Interface mutations in a minibinder against 3-dehydroquinate dehydratase

A tryptophan marked the site examined on bacterial 3-dehydroquinate dehydratase, projecting from a helix beside a largely hydrophobic β-strand. A minibinder of 94 residues was modelled against this surface. All structures and binding outcomes described here came from computation, not experiment.

Target sequence: MRILIINGPNLELTGRREPAHYGTASLSEIEAELRKWAEKWSEESGKPLELEFFQSNSEGELVNKLNSAHKGFDGVVINPGGLTHYSLALRDSIAALPIPKVEVHMSNLFAREPFRRRSVTAPVTNGVICGFGKESYLLALTWLVEKGHDTGR

Starting binder: GEVLLIQKAGEYSNALMEDEDGNLYIEDESKNKIPLTKAPAGASLLAPDEKEKTFKYFAREDGKLKQYKLTYEIKDGKLVITKVELDKEIEALN

Folding the sequences together gives this model.
């Protein structure tokens, strides 16, 4: 199983910006922890699990990555960053994905400013997990590996 | 309560809700309120497993990550949540 973890604008600033919402771990530290988790899951289950990470501040690069994701991946974890609240282009790319996809946020969207409470992308995903810090990614991966096991994909 | 998200299961739906105190609950189509465990730091709403007729909910309780399983039935043409159970604990990242 291969899962794409894709991060939108400004998520490269994780650990430096708004630690009450995002925690103190950098994005590269979170990636290292998730890879270690995937190795452990793989050892315990006897099944391969590979993670690929992608981050961009460019809406167009995120759209292009998503539009080709089905060719190389069995599932997607997406943190759209600020694009969550207004990007119909990203929403359309997510909706077109024929593979399972979960939206994540490290902060609790519903505890922030009113304009940050709305997600235009969430309705076209298989689910949303927010407000668990870096564990939001872990919980999405947990759901995806269980779903992939049940569906045989 | 305020509707935060709507999750569909075929032609039926659930809503993730927030009350005036910030507590989260699920409202099924019969308007039953299924309280989620103590106001967790986060929220989740995930697509159902239509074979099992379940969907998952995640919470952080007493510093531990927990996965709950909610079982549903279709009664009188409406989705009704009939059971909430702890599925497993999830080991947190470093």
């Amino acid at each position: 199983m291969r899962i794409l973890i894709i991060n939108g604008p400004n998520l490269e600033l994780t650990g430096r910006r708004e630690p009450a919402h995002y925690g103190t771990a950098s994005l590269s530290e979170i990636e290292a922890e998730l890879r270690k988790w995937a190795e452990k899951w793989s050892e315990e289950s006897g099944k391969p699990l590979e993670l690929e990470f992608f981050q961009s501040n460019s809406e167009g690069e995120l759209v292009n990555k998503l539009n080709s994701a089905h060719k190389g991946f069995d599932g997607v974890v997406i943190n759209p960053g600020g694009l969550t609240h207004y990007s119909l282009a990203l929403r359309d790319s997510i909706a077109a994905l024929p593979i399972p996809k979960v939206e994540v946020h490290m902060s609790n969207l519903f505890a922030r400013e009113p304009f940050r409470r709305r997600s235009v992308t969430a309705p076209v995903t298989n689910g949303v997990i927010c407000g668990f810090g870096k564990e939001s990614y872990l919980l999405a991966l947990t759901w995806l590996v269980e779903k992939g096991h049940d569906t045989g994909r | 309560g305020e509707v935060l998200l709507i999750q569909k299961a075929g032609e039926y739906s659930n809503a993730l809700m927030e009350d005036e105190d910030g507590n989260l609950y699920i409202e099924d189509e019969s308007k039953n309120k299924i309280p989620l465990t103590k106001a967790p730091a986060g929220a989740s709403l995930l697509a159902p497993d239509e074979k099992e007729k379940t969907f998952k909910y995640f919470a952080r309780e007493d510093g531990k990550l927990k996965q709950y399983k909610l079982t549903y039935e279709i009664k009188d043409g409406k989705l009704v949540i009939t059971k909430v159970e702890l599925d497993k604990e999830i080991e947190a990242l470093n």

Initially, the binder's fifth strand and adjoining loop paired with the backbone of target Asn126, Val128 and Cys130. Binder Leu46 lay among target Val102, Gly127, Ile129 and Trp143, while the binder's sixth strand and C-terminal tail met the target's helices. Each variant was made from, and compared with, the best design so far, termed the template.

1. E18R+S44N — predicted call: no real difference. On the binder's fifth strand, Asn44 rested against target Ile129 as serine had. Arg18 brought a like charge near target Arg117, while hydrogen bonds appeared elsewhere to target Asn126 and Asn108. These effects may have cancelled, and the starting design remained the template.

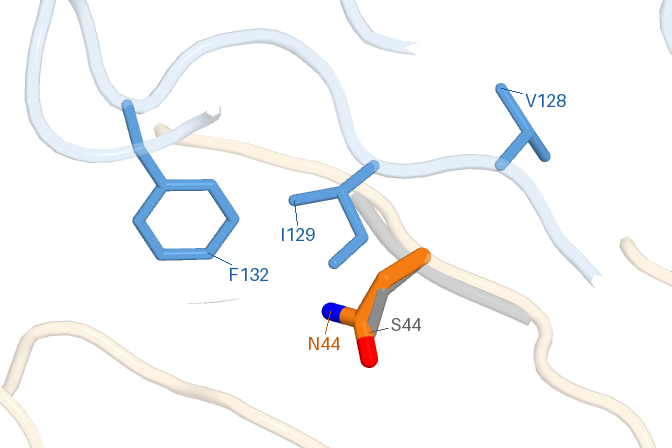
S44N beside target Val128, Ile129 and Phe132, with the old side chain gray, the new one orange and target residues blue. Only one of the repeated predictions is pictured each time, with dashes for its possible hydrogen bonds; only those that persist from model to model count as bonds in the text.

2. Against the target, the L46N+A59G+K88L form was predicted to perform far worse than the template. It could not be placed reliably, so its contacts were unknown. A polar replacement for Leu46, a flexible glycine in the sixth strand and removal of the lysine that paired with target Glu146 could each have contributed.

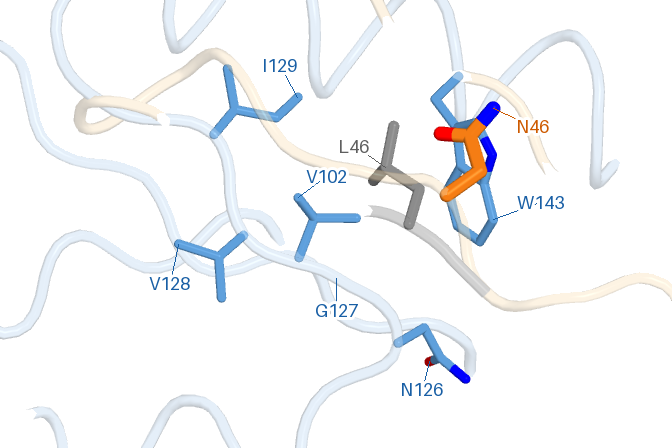
L46N, overlaid on the template's pose, with target Val102, Ile129 and Trp143.

3. With F58L+L65V+A92R engineered into the binder, the target was expected to find it a far looser partner. Again, no dependable arrangement emerged. In the template, Phe58 had covered target Ile129 and Leu139, and Leu65 had met target Glu135. Shrinking both may have loosened the packing, although the new arginine in the tail could not be excluded.

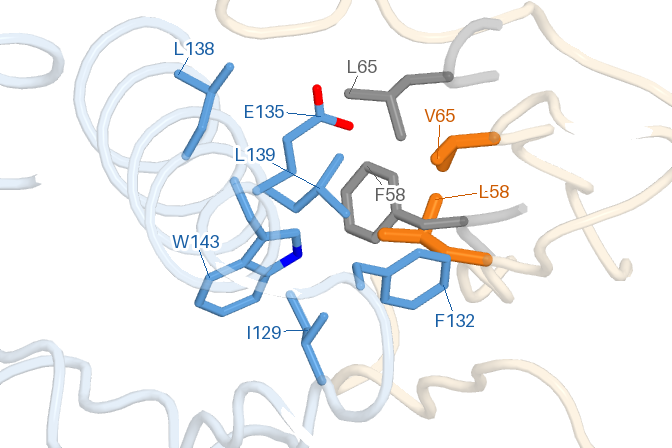
F58L+L65V with target Ile129, Glu135 and Leu139.

4. With Q7E+L46A, the modelled complex seemed much more loosely bound. Binder Ala46 reached only target Trp143, giving up Val102, Gly127 and Ile129, which suggested an underfilled hydrophobic pocket. Binder Glu7 made no lasting contact, and binder Glu2 lost its salt bridge to target Arg117.

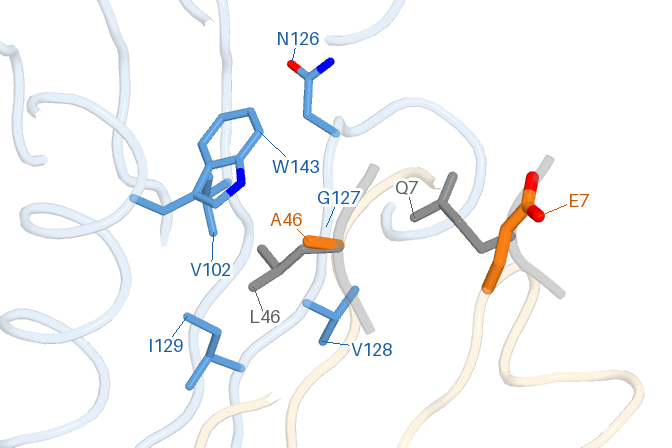
Q7E+L46A with target Val102, Asn126, Ile129 and Trp143.

5. A43M+A47K+R60L on the target: a probable wash, by prediction. Binder Met43 and Lys47 kept their backbone hydrogen bonds, and the methionine added packing against target Cys130. Binder Leu60 still touched target Phe132 but lost the hydrogen bond to it and the salt bridge to target Glu135. Those polar links were apparently dispensable or compensated.

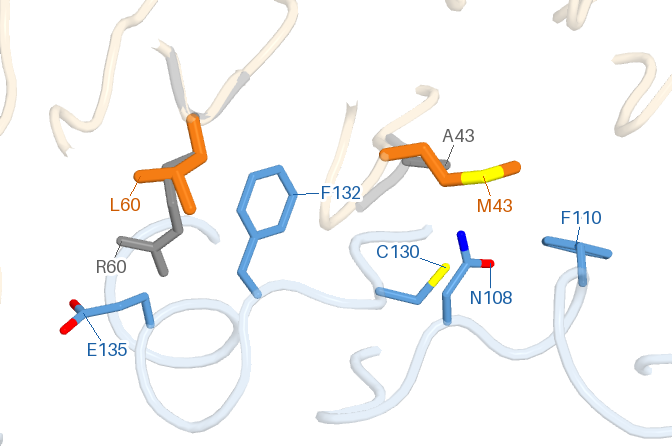
A43M+R60L with target Phe110, Cys130, Phe132 and Glu135.

6. A47S+R60K left predicted binding essentially unchanged. Ser47, in a binder loop, added a hydrogen bond to the backbone of target Asn126. Binder Lys60 stayed against target Phe132 but, despite its charge, reproduced neither of arginine's polar links, again suggesting that they were not essential.

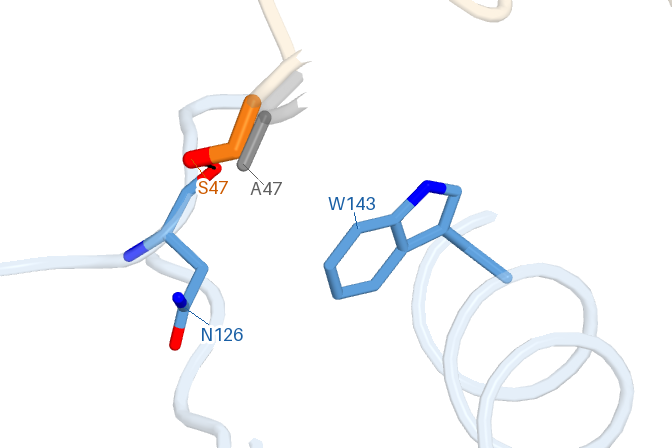
A47S with target Asn126 and Trp143.

7. E18D+L46V+A59V — computed call: far worse. Binder Val46 retained target Ile129 and Trp143 but lost Val102 and Gly127, perhaps because valine was too short. Binder Asp18 and Val59 made little or no contact. The binder's first strand also lost its hold on target Phe110 and Arg117, so the damage extended beyond the pocket.

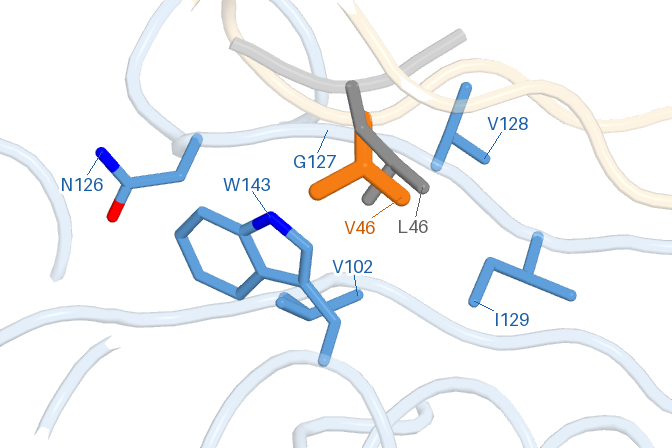
L46V with target Val102, Gly127, Ile129 and Trp143.

8. The F58W+R60K form performed far below the template in prediction. Binder Trp58 still met target Ile129 and Leu139, but binder Leu5, Lys56 and Gln67 parted from target Phe110, Trp143 and Glu146, respectively. Because R60K had been tolerated in variant 6, the bulky indole was the likelier cause.

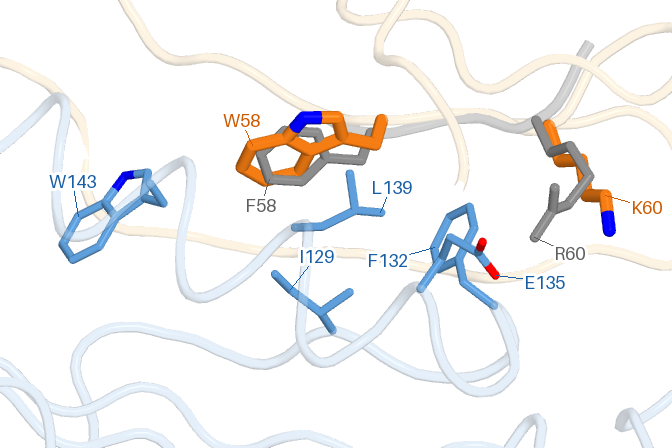
F58W+R60K with target Ile129, Phe132, Glu135 and Leu139.

9. Engineering in L45I+A47P+A92L made the binder a looser predicted partner. Binder Pro47 touched target Asn126 and Trp143 but lost the backbone hydrogen bond to Asn126, plausibly because proline has no amide hydrogen. Binder Ile45 preserved its strand pairing and Leu92 leaned on target Glu135, whereas binder Leu46 and Lys56 lost target Gly127 and Trp143, respectively.

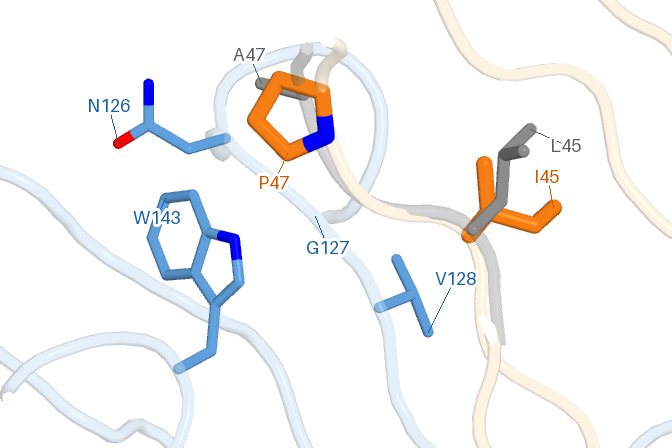
L45I+A47P with target Asn126, Val128 and Trp143.

10. With G42E+L93Y, the computed complex seemed more loosely bound. In the binder's tail, Tyr93 gained packing and a hydrogen bond with target Trp37 but abandoned target Lys134 and Glu135. Glu42, in a binder loop, settled against target Gly131 and Phe132. The new contacts may not have repaid the altered tail fit or the cost of shielding a carboxylate from water.

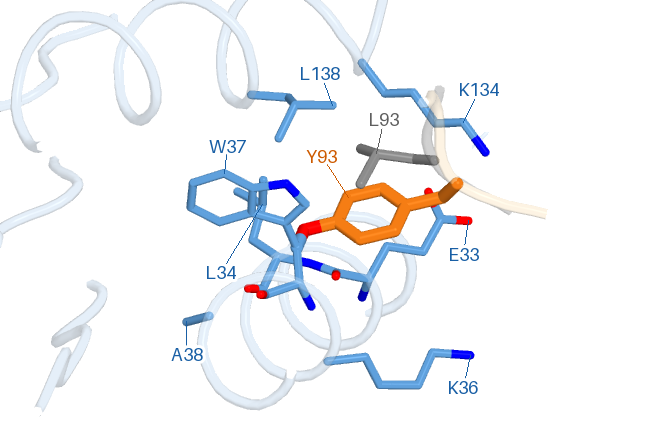
L93Y with target Glu33, Leu34, Trp37, Lys134 and Leu138.

11. K33E+A43I+L45I on the target: a probable improvement, as modelled. Binder Ile43 and Ile45 kept the backbone bonds to target Cys130 and Val128, Glu33 of the binder stayed off the interface, and binder Ala47 gained contact with target Trp143. Isoleucine may have covered target Phe110 better than Ala43 had, although no mutation was tested alone. This variant became the template.

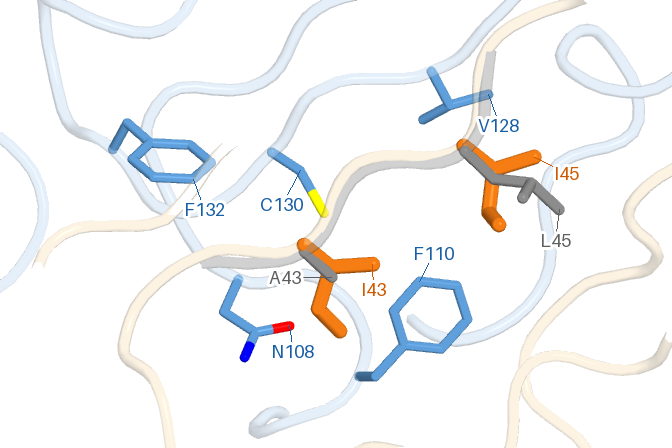
A43I+L45I with target Phe110, Val128 and Cys130.

12. L5F+I45F+L46Q weakened predicted binding. Binder Gln46 kept only target Trp143, losing Gly127 and Ile129, consistent with an amide suiting this nonpolar pocket poorly. Binder Phe45 maintained the backbone pairing, but Phe5 lost leucine's contact with target Phe110 and merely grazed target Ala122.

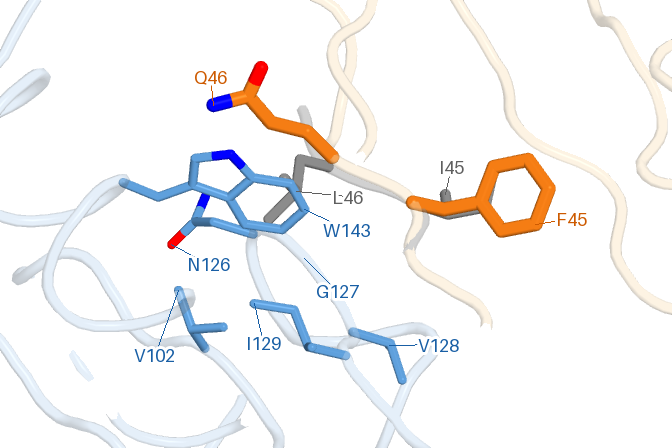
I45F+L46Q with target Gly127, Val128, Ile129 and Trp143.

13. L65R+N94H — predicted call: worse. Arg65, on the binder's seventh strand, lost target Phe132 and touched Glu135 without forming a salt bridge. Binder Arg60 lost its own bridge to that glutamate, possibly through crowding of positive charges. At the binder's terminus, His94 gave up backbone hydrogen bonds to target Glu33 and Lys134.

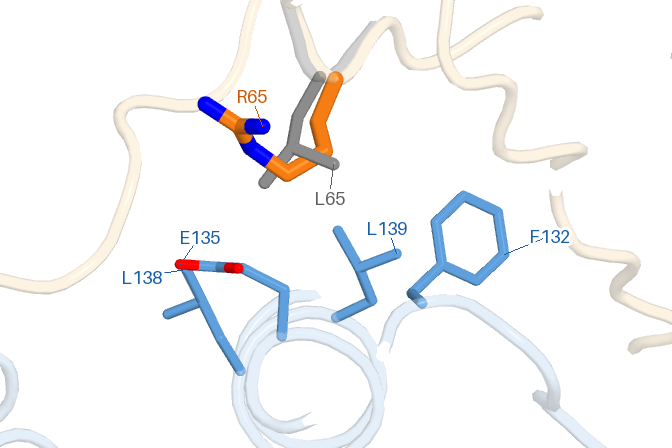
L65R with target Phe132, Glu135, Leu138 and Leu139.

14. Against the target, the A39K+F58Y form was predicted to outperform the template, and replaced it. Binder Tyr58 met target Ile129, Leu139 and Trp143 just as phenylalanine had, and binder Lys39 made no persistent contact. Binder Ala41 gained a backbone hydrogen bond to target Asn108, while Ala47 left target Trp143. These small shifts did not clearly explain the gain.

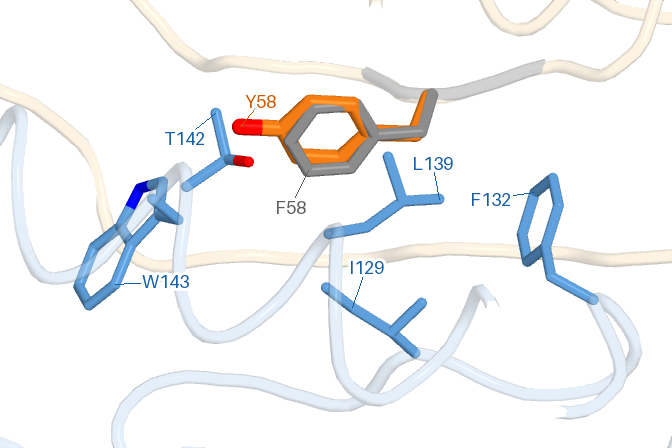
F58Y with target Ile129, Leu139, Thr142 and Trp143.

15. With L5I+L24V+I45L built in, the target was expected to find the binder a tighter partner. The restored Leu45 kept the backbone bond to target Val128, and binder Val24 lay outside the interface. Binder Ile5 left target Phe110 and only brushed Val128, while binder Tyr58 lost target Trp143. The contacts offered no explanation for the improvement, and all three mutations were carried forward.

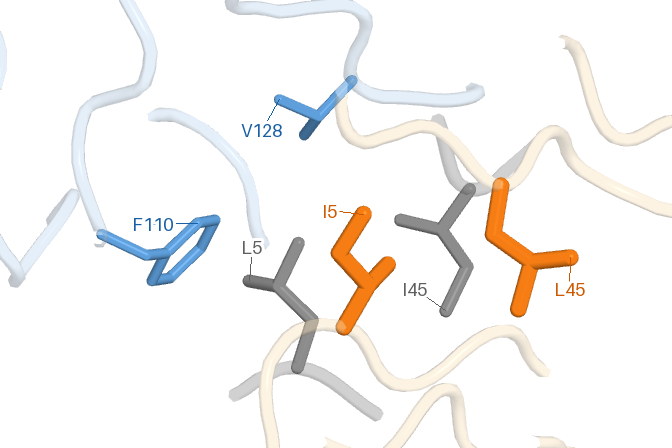
L5I+I45L with target Phe110 and Val128.

16. L45F+L46E greatly weakened modelled binding. Binder Glu46 hydrogen-bonded to target Trp143 but lost Val102, Gly127 and Ile129, while binder Phe45 kept the strand pairing. New salt bridges to target Glu146 and Lys147 apparently could not compensate for a charge at the hydrophobic pocket.

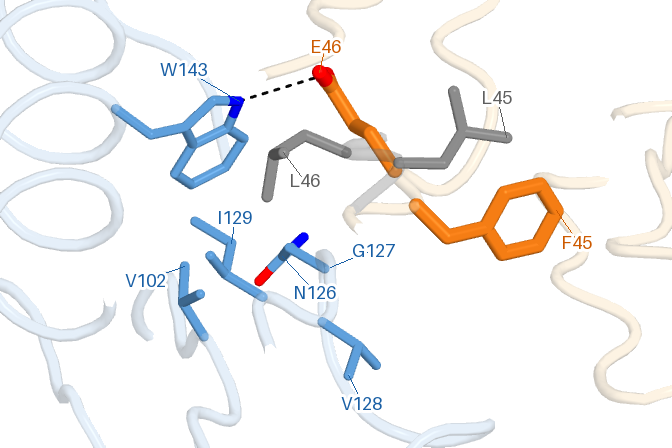
L45F+L46E with target Val102, Val128, Ile129 and Trp143.

The best design was variant 15, which differed from the start by L5I+L24V+K33E+A39K+A43I+F58Y and was predicted to bind far better.

Final binder: GEVLIIQKAGEYSNALMEDEDGNVYIEDESKNEIPLTKKPAGISLLAPDEKEKTFKYYAREDGKLKQYKLTYEIKDGKLVITKVELDKEIEALN

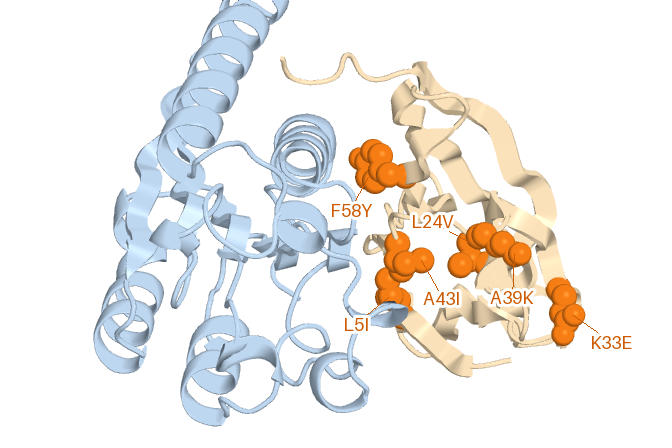
The final complex, with the target pale blue, the binder pale orange and side chains that differ from the start as orange spheres.

Overall, the predictions favored a binder whose positions 43, 45 and 47 paired through the backbone with target Cys130, Val128 and Asn126. They favored leucine at binder position 46, between target Val102, Ile129 and Trp143. Every variant with a smaller, polar or charged residue there fared worse, though each carried other mutations. Isoleucine suited binder position 43 beside target Phe110, leucine or isoleucine served at 45, and phenylalanine or tyrosine fitted 58, over target Ile129 and Leu139. The best design also kept binder Leu65 and Leu93 against the target's helices, whereas position 60 tolerated leucine or lysine.

With the same caution about combined mutations, the predictions disfavored binders with proline at 47, leucine or tryptophan at 58, valine or arginine at 65, or tyrosine at 93. Extra salt bridges at the rim appeared to be no substitute for an intact strand pairing and a well-filled hydrophobic pocket.